# Nanobody substitutions against a YbjN domain-containing protein

A phenylalanine on a helix, with a pair of alanines one turn further along, is the landmark of this site on a YbjN domain-containing protein from Sphingobacteriales bacterium UPWRP_1. All structures and outcomes here are computational predictions from a model of the interface, not lab measurements.

Target sequence: MFNEIKQFVDAQGWNYQIMSKSGHRNIIKTQLTGHNGSMGFIIDVREATVLVLALCQVHILPQKRLAMAELLTRINFKLLLGNFEMNYETGEVRFSISWRYDAAQPAINSALEHNIFTCAAILDHFLPAIMRVNYSNISPVAVLKEVEEATLFPPN

Starting nanobody: QVQLVETGGGLVQAGGSLRLSCAASGNTKFIYVMGWYRQAPGKQRELVAAITYLGSTDYADSVQGRFTISRDNAKNAVYLQMNSLTPEDTAVYFCNAEPFRIGSSNGAEDYWGQGTQVTVSS

Computed backbone of the complex, before any changes:
């Protein structure tokens, strides 16, 4: 399974690092730049499970984590695939999609492509809201309304 | 690589309408933003409208309410409906695609079409 995923990533021409963990676990680590900012990106390959993570590069300030938890919970409720996660002790925020690999289904590339794109797109889409809650006093409800009305190229 | 082909430009009288189309081909799976820019003679290229894969849109102030951008993700195509055209809208219109830049310390550049002329007569 990992070799098939590595072949997919190599075919895309990505620069990445491989981080082997104990047991039968391998991690592909790279960077991704979307419309709204840069993020870390991880493909964590376990025995029968693939996990993709888009990582927010900013850790949430301790005093903002309660508001951030509300923001992320409100977003997650409306999602069909994946979820935001926050480590309450560090303030790390990430978007996570995981699925089981079935060796009888050889369509690994289409699922991988879809889940990579969705994972990156959702974090990129909500990155302004995350930054607004972290760096201002805007409420989660108000910032979500802004995202629904947001411009892609805000005026300065 | 991605190739963008624009269609639908032409000559139209003031107050008229045109619809621009742009079809993307090649490795289109990681294109997040598609949009339209325009450049009049002697002017800088400017954003007209943009749309994300998720459907979020942005418009230049000068076209707000008159132009509508739309996107067909299954066809990898983007469209610009231009209504109530004025001579100030005369320009070459370029299709643009902004990919996610994955696994690169230097981002892949945006993809651009060759442009289509829109001329609005008084």
């Amino acid at each position: 399974m990992f070799n098939e995923i590595k072949q997919f990533v190599d075919a895309q021409g990505w620069n990445y690092q491989i981080m082997s963990k104990s047991g039968h676990r391998n991690i592909i680590k790279t960077q991704l730049t979307g419309h709204n900012g840069s993020m870390g990106f991880i493909i964590d390959v376990r025995e029968a499970t693939v996990l993709v993570l888009a990582l927010c590069q900013v850790h949430i300030l301790p005093q903002k984590r309660l508001a951030m938890a509300e923001l992320l919970t409100r977003i997650n409720f409306k999602l069909l695939l994946g979820n935001f996660e926050m480590n309450y002790e560090t303030g790390e925020v990430r978007f996570s999609i995981s699925w089981r690999y079935d060796a009888a289904q050889p369509a690994i590339n289409s699922a991988l492509e879809h889940n990579i794109f969705t994972c990156a797109a959702i974090l990129d889409h909500f990155l302004p809201a995350i930054m607004r809650v972290n760096y201002s006093n805007i409420s989660p409800v108000a910032v979500l309304k802004e995202v629904e009305e947001a411009t892609l190229f805000p005026p300065n | 690589q991605v190739q963008l082909v624009e269609t639908g430009g032409g000559l139209v009288q003031a107050g008229g309408s045109l619809r621009l189309s742009c079809a993307a081909s090649g490795n289109t799976k990681f294109i997040y933003v598609m949009g339209w820019y325009r450049q009049a003679p002697g002017k800088q290229r400017e954003l007209v409208a943009a749309i994300t894969y998720l459907g979020s849109t942005d418009y230049a102030d000068s076209v707000q309410g008159r132009f509508t951008i739309s996107r067909d993700n299954a066809k990898n195509a983007v469209y610009l409906q231009m209504n109530s055209l004025t001579p100030e809208d005369t320009a070459v219109y370029f299709c643009n695609a902004e990919p996610f830049r994955i696994g690169s310390s230097n981002g892949a550049e945006d993809y651009w079409g060759q442009g289509t002329q829109v001329t609005v007569s008084s």

Numbering is sequential along each chain and follows no antibody scheme. The landmark is target F117. Initially, the nanobody's CDR1 lies against that helix, CDR2 extends toward the tail at target T151 to F153, and CDR3 follows the strand at target Q31 to T33. Each step modifies the parent, meaning the best design so far, and every substitution is in the nanobody.

## Step 1: F30Y and R101H

F30 rests on target W14, I116 and F117, while R101 makes a backbone hydrogen bond with target T33.

The variant ranks higher and becomes the parent. The pose shifts, placing Y30 against target E113, H114 and F117 and leaving H101 only grazing the strand. Nanobody Y32 gains a hydrogen bond to target D124, though some contact with the tail is lost. Tyrosine may suit these partly polar surroundings, but neither substitution is tested alone.

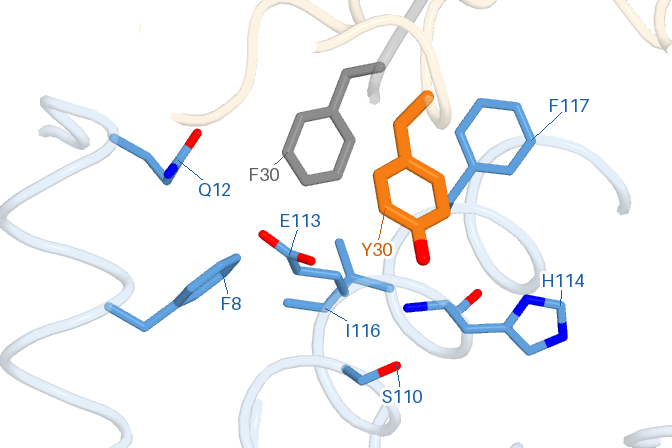
F30Y near target E113, H114 and F117, with the old side chain gray, the new one orange and target residues blue. The close-ups each come from a single predicted structure, whose polar contacts are dashed; the text follows the consensus of the predictions, so the two can differ.

## Step 2: I31F, A50P and G55S

These residues are marginal in the parent: I31 brushes target F117, A50 target H35, and G55 target A150.

The calculation favors the trio, and all are carried forward. In another shift of pose, P50 settles on target L152 and F153, nanobody L47 and T52 regain the tail, and Y30 hydrogen-bonds to target E113. F31 and S55 make no lasting contact. Proline's compact, nonpolar ring plausibly suits the hydrophobic tail, although the others could help indirectly.

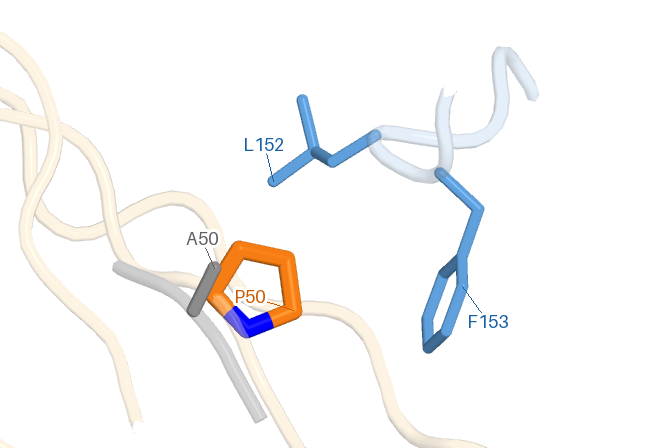
A50P beside target L152 and F153, with the old binder laid onto the new pose.

## Step 3: P50V, L54V and G103L

P50 sits on target L152 and F153, and L54 on target A121, I122 and H125. G103 pairs its backbone with target N15 and Q31.

By the model, this variant is far less likely to bind, so the parent stays. No reliable pose emerges. Valine shortens the reach of position 54, and leucine may crowd a backbone pairing that glycine fits easily, but any of the substitutions could be responsible.

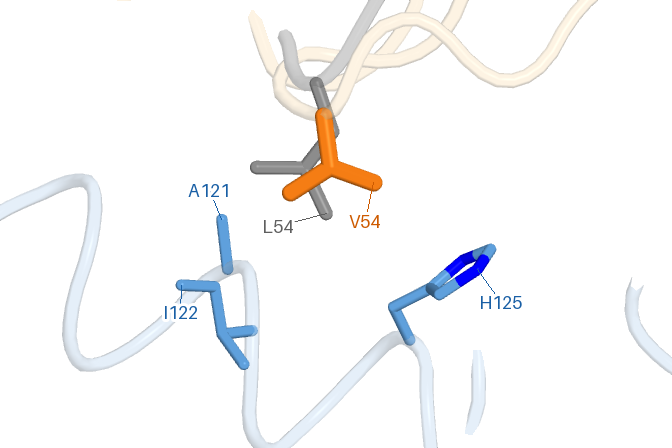
L54V next to target A121, I122 and H125.

## Step 4: Y53L and T57L

Y53 covers target F117, T118 and A121, whereas T57 only skims target L152.

The modelled interaction gets much weaker, and the pair is dropped. The model cannot place the nanobody with confidence. Losing a broad aromatic face against the helix seems the likelier cause, given how little T57 touches.

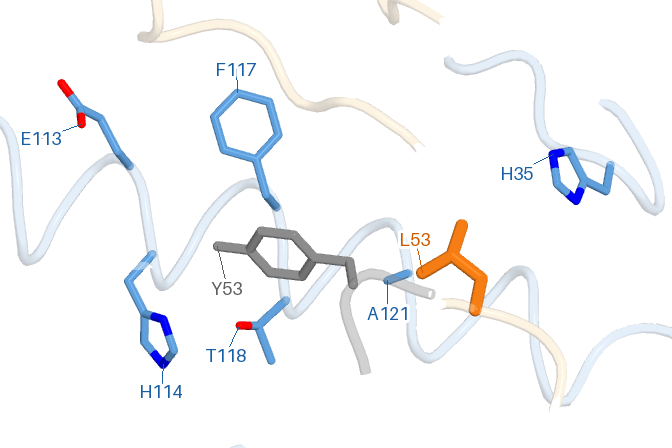
Y53L near target F117, T118 and A121, with the variant laid onto the earlier design's pose.

## Step 5: T28N, Y30H and S56Y

T28 hydrogen-bonds through its backbone to target Q12. Y30 contacts target F8, Q12, E113 and F117, with a hydrogen bond to E113. S56 hardly reaches target H125 and L152.

This combination ranks higher and takes over as parent. N28 keeps the backbone bond, H30 retains only the packing on target E113 and F117, and Y56 now lies against target H125. That ring contact is a plausible source of the gain, and the hydrogen bond from position 30 appears dispensable here.

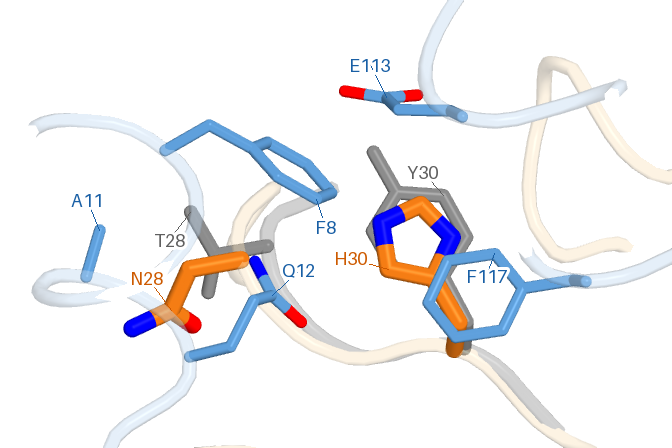
Y30H and T28N near target Q12, E113 and F117.

## Step 6: Y56L and D58M

Y56 leans on target H125. D58 hydrogen-bonds to target T151 and the backbone of L152, and also packs against L152 and F153.

The calculation strongly disfavors the pair, which is discarded. There is no dependable pose to inspect. Methionine cannot reproduce aspartate's hydrogen bonds, so the tail probably loses an anchor just as position 56 loses its ring.

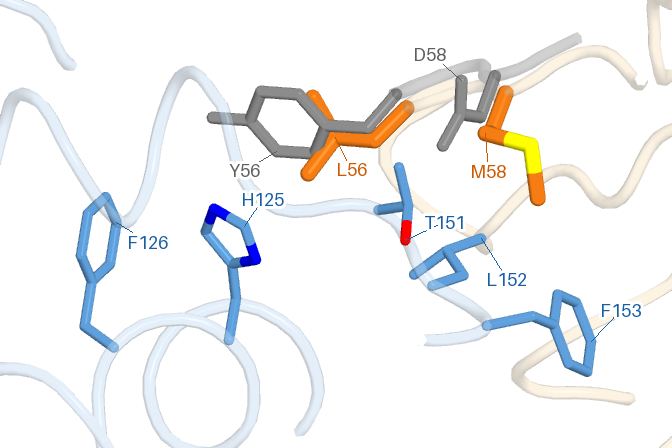
D58M and Y56L near target H125, T151, L152 and F153.

## Step 7: N28F, G103L and S105H

N28 and G103 both bond through their backbones, the former to target Q12 and the latter to target N15 and Q31. S105 has no consistent partner.

The result ranks far lower, and the parent stands. The variant's placement is uncertain. As in step 3, a side chain at 103 may obstruct the close approach of the backbones, though the other substitutions could contribute.

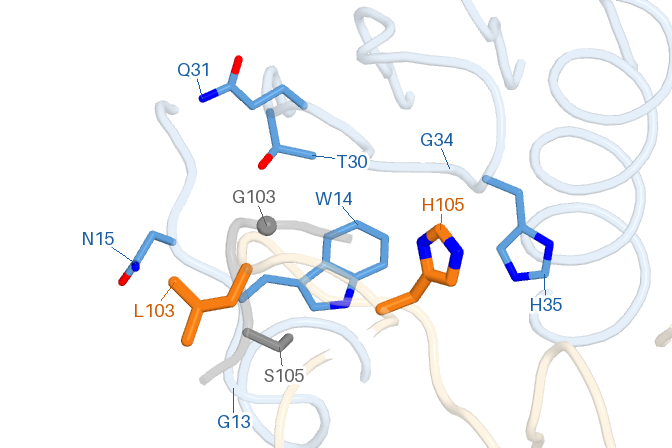
G103L and S105H near target N15 and Q31, with the variant laid onto the earlier design's pose.

## Step 8: F31I, E98G and H101R

F31 makes no stable contact, and E98 packs against and hydrogen-bonds to target H35. H101, in this parent, has a backbone bond with target T33.

Binding becomes much less likely, by the model, and nothing is kept. No convincing pose forms. Since I31 and R101 both occur in the starting complex, suspicion falls on E98G, which removes the carboxylate facing the target histidine.

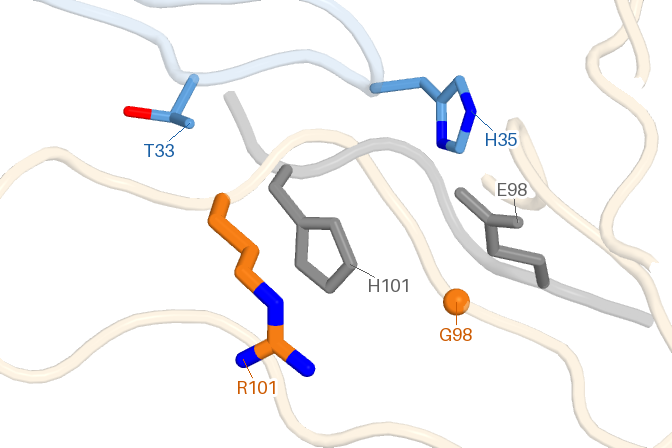
H101R and E98G beside target T33 and H35.

## Step 9: N28T, H30F and P50A

These substitutions restore starting residues. N28 bonds to target Q12, H30 touches target E113 and F117, and P50 spans target L152 and F153.

The modelled interaction weakens sharply, leaving the parent in place. T28 keeps the backbone bond, and F30 adds contacts with target F8 and Q12. However, A50 reaches only target F153, nanobody D58 and A60 stop packing on that residue, and Y53 trades target A121 for H114. Gains around CDR1 apparently cannot offset a looser hold on the tail.

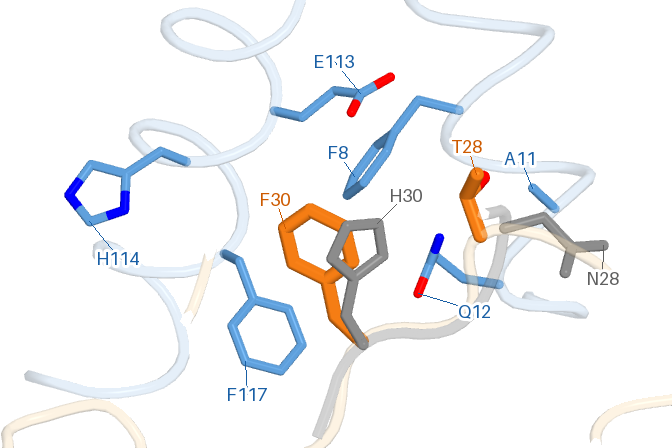
H30F and N28T near target F8, Q12, E113 and F117.

## Step 10: Y32L, Y53I and Y56F

Y32 contacts target H35, A121 and D124, hydrogen-bonding to the last. Y53 lies on target F117, T118 and A121, and Y56 on target H125.

This variant is heavily disfavored by the calculation and is set aside. It docks differently: L32 meets target H125 and T151, F56 meets target E148, E149 and L152, and I53 merely brushes the surface around target K78 and F126. The tyrosines together probably help hold the nanobody in register on the helix.

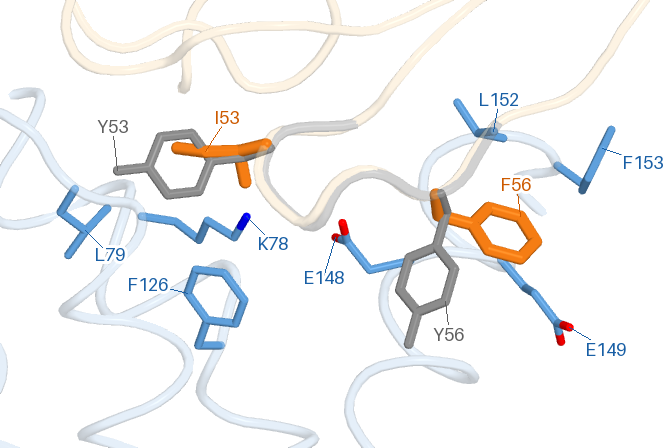
Y56F and Y53I near target K78, F126, E148 and L152, with the old binder laid onto the new pose.

## Step 11: Y53V, G103I and S105Q

Y53 rests on the helix around target F117, G103 bonds to target N15 and Q31, and S105 has no regular contact.

The design falls far down the ranking and is not retained. The model finds no trustworthy arrangement. Valine likely covers too little of the helix, while branched isoleucine may hinder the backbone pairing.

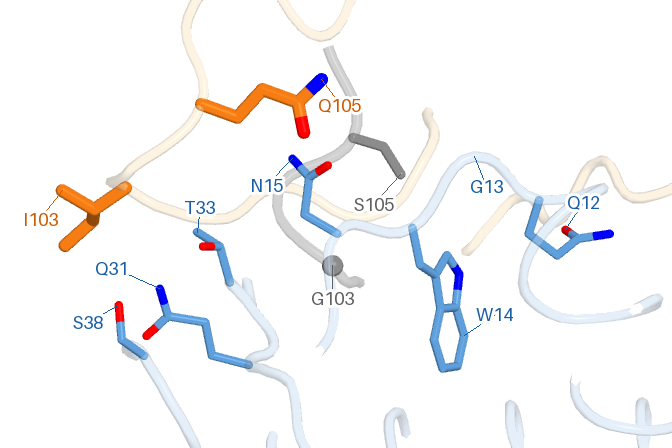
G103I and S105Q near target N15 and Q31, with the variant laid onto the earlier design's pose.

## Step 12: H30Y, P50A and F100L

H30 touches target E113 and F117, P50 target L152 and F153, and F100 target F117, A120 and A121.

The model rates binding as far less likely, so the parent continues. Y30 contacts more of the target and hydrogen-bonds to E113. L100 keeps target F117 but leaves the alanines for W14, and A50 loses target L152. Nanobody Y53 and A60 change much as in step 9, which suggests that the shared P50A contributes.

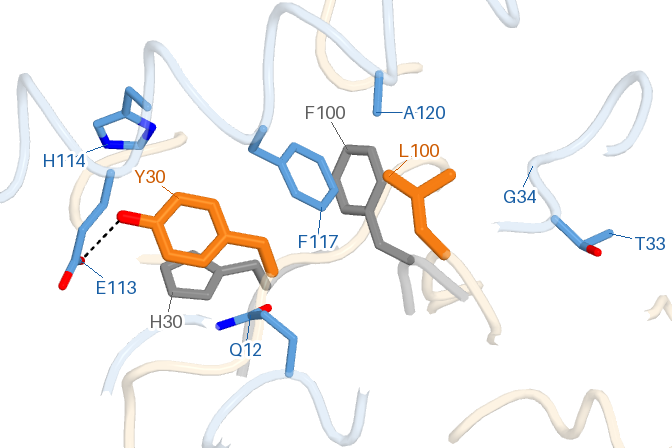
H30Y and F100L near target E113, F117 and A120.

## Step 13: Y53L, D58M and F100T

Y53 and F100 share target F117 and A121, while D58 hydrogen-bonds to the target's tail.

A much weaker modelled interaction rules this variant out. It has no well-defined pose, plausibly because the aromatic packing and the polar anchor disappear together.

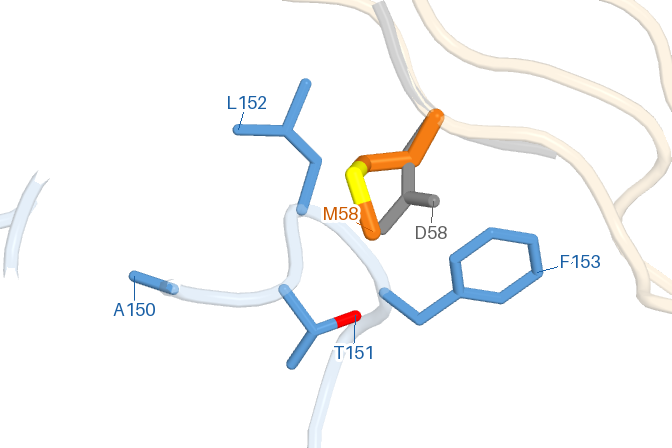
D58M near target T151, L152 and F153, with the variant laid onto the earlier design's pose.

## Step 14: L54Y, D58E and F100I

L54 contacts target A121 and I122, D58 bonds to target T151 and L152, and F100 covers target F117, A120 and A121.

The variant ranks far below the parent, which is kept. The model settles on no pose. Glutamate preserves the charge but may overshoot the hydrogen-bond partners, tyrosine may crowd the helix, and isoleucine lacks a flat face. These effects cannot be separated.

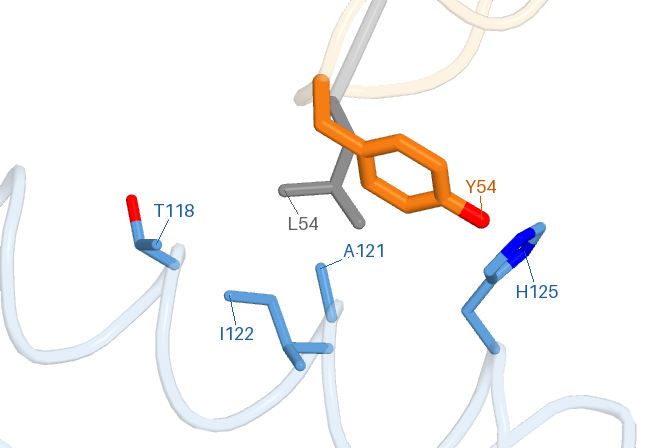
L54Y beside target A121, I122 and H125, with the variant laid onto the earlier design's pose.

## Step 15: Y56F, F100G and H101R

Y56 meets target H125, F100 sits over target F117 and the neighboring alanines, and H101 pairs with the backbone of target T33.

The calculation disfavors this set by a wide margin, and it is dropped. No pose is credible. F100G is the leading suspect, because it strips away a large hydrophobic side chain and probably loosens CDR3.

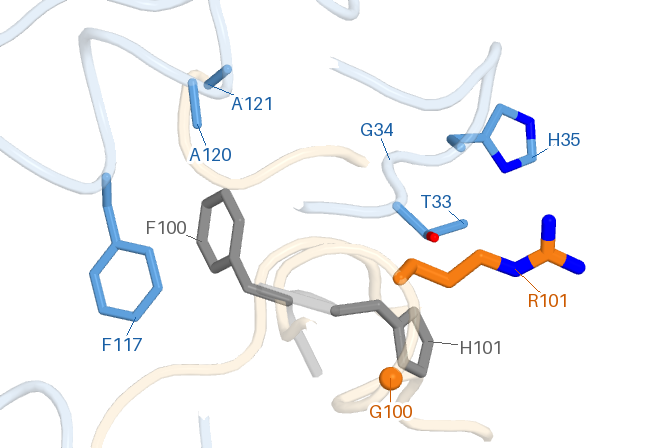
H101R and F100G near target T33, F117, A120 and A121.

## Step 16: Y59D, F100L and S104I

Y59 just reaches target F153, and S104 lightly touches target N15 and Q31. F100 packs on target F117, A120 and A121.

The modelled interaction is far weaker, and the parent remains. The nanobody's position is unresolved. Leucine may cover the alanines poorly, as in step 12, although a new charge near the hydrophobic tail could also hurt.

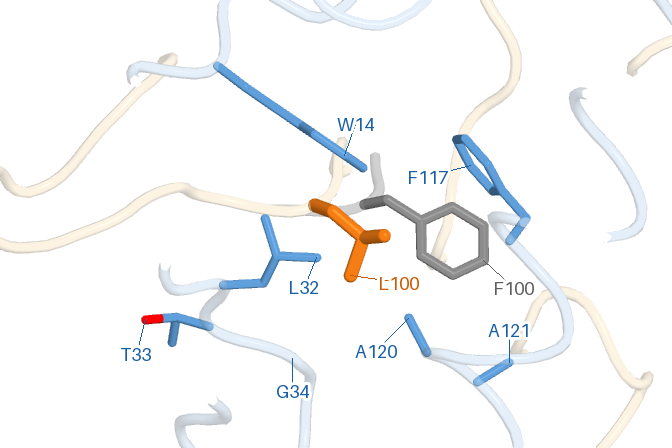
F100L among target W14, F117, A120 and A121.

## The resulting design

The best design is the one from step 5, carrying T28N, F30H, I31F, A50P, G55S, S56Y and R101H. It ranks far above the start, and its predicted interface is confident.

Final nanobody: QVQLVETGGGLVQAGGSLRLSCAASGNNKHFYVMGWYRQAPGKQRELVAPITYLSYTDYADSVQGRFTISRDNAKNAVYLQMNSLTPEDTAVYFCNAEPFHIGSSNGAEDYWGQGTQVTVSS

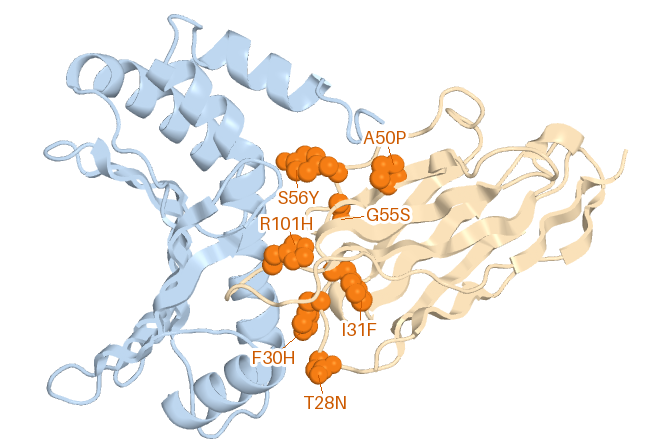
The whole final complex, with the target pale blue, the binder pale orange and side chains that differ from the start as orange spheres.

## What this target wants from a binder

Since substitutions always come in groups, preferences at single positions remain inferences.

On the helix, the predictions favor aromatic cover of target F117 and the nearby alanines, supplied by nanobody Y53 and F100. Alanine's small side chain likely leaves room for a ring to lie close. Nanobody L54 and I102 add aliphatic packing, H30 borders target E113, and Y56 meets target H125. Polar partners come from nanobody Y32 for target D124 and E98 for target H35.

At the tail, they favor compact P50 against target L152 and F153, supported by framework L47 and A60, with the short carboxylate of D58 providing hydrogen bonds. Along the strand, they favor backbone pairing from nanobody positions 101 and 103, with glycine at 103.

The calculations argue against replacing the rings at 53 or 100 with smaller or aliphatic side chains, adding bulk at 103, or giving up P50, D58 or E98. Extra contacts at position 30 do not rescue designs that loosen elsewhere, so the predictions favor holding helix, strand and tail together.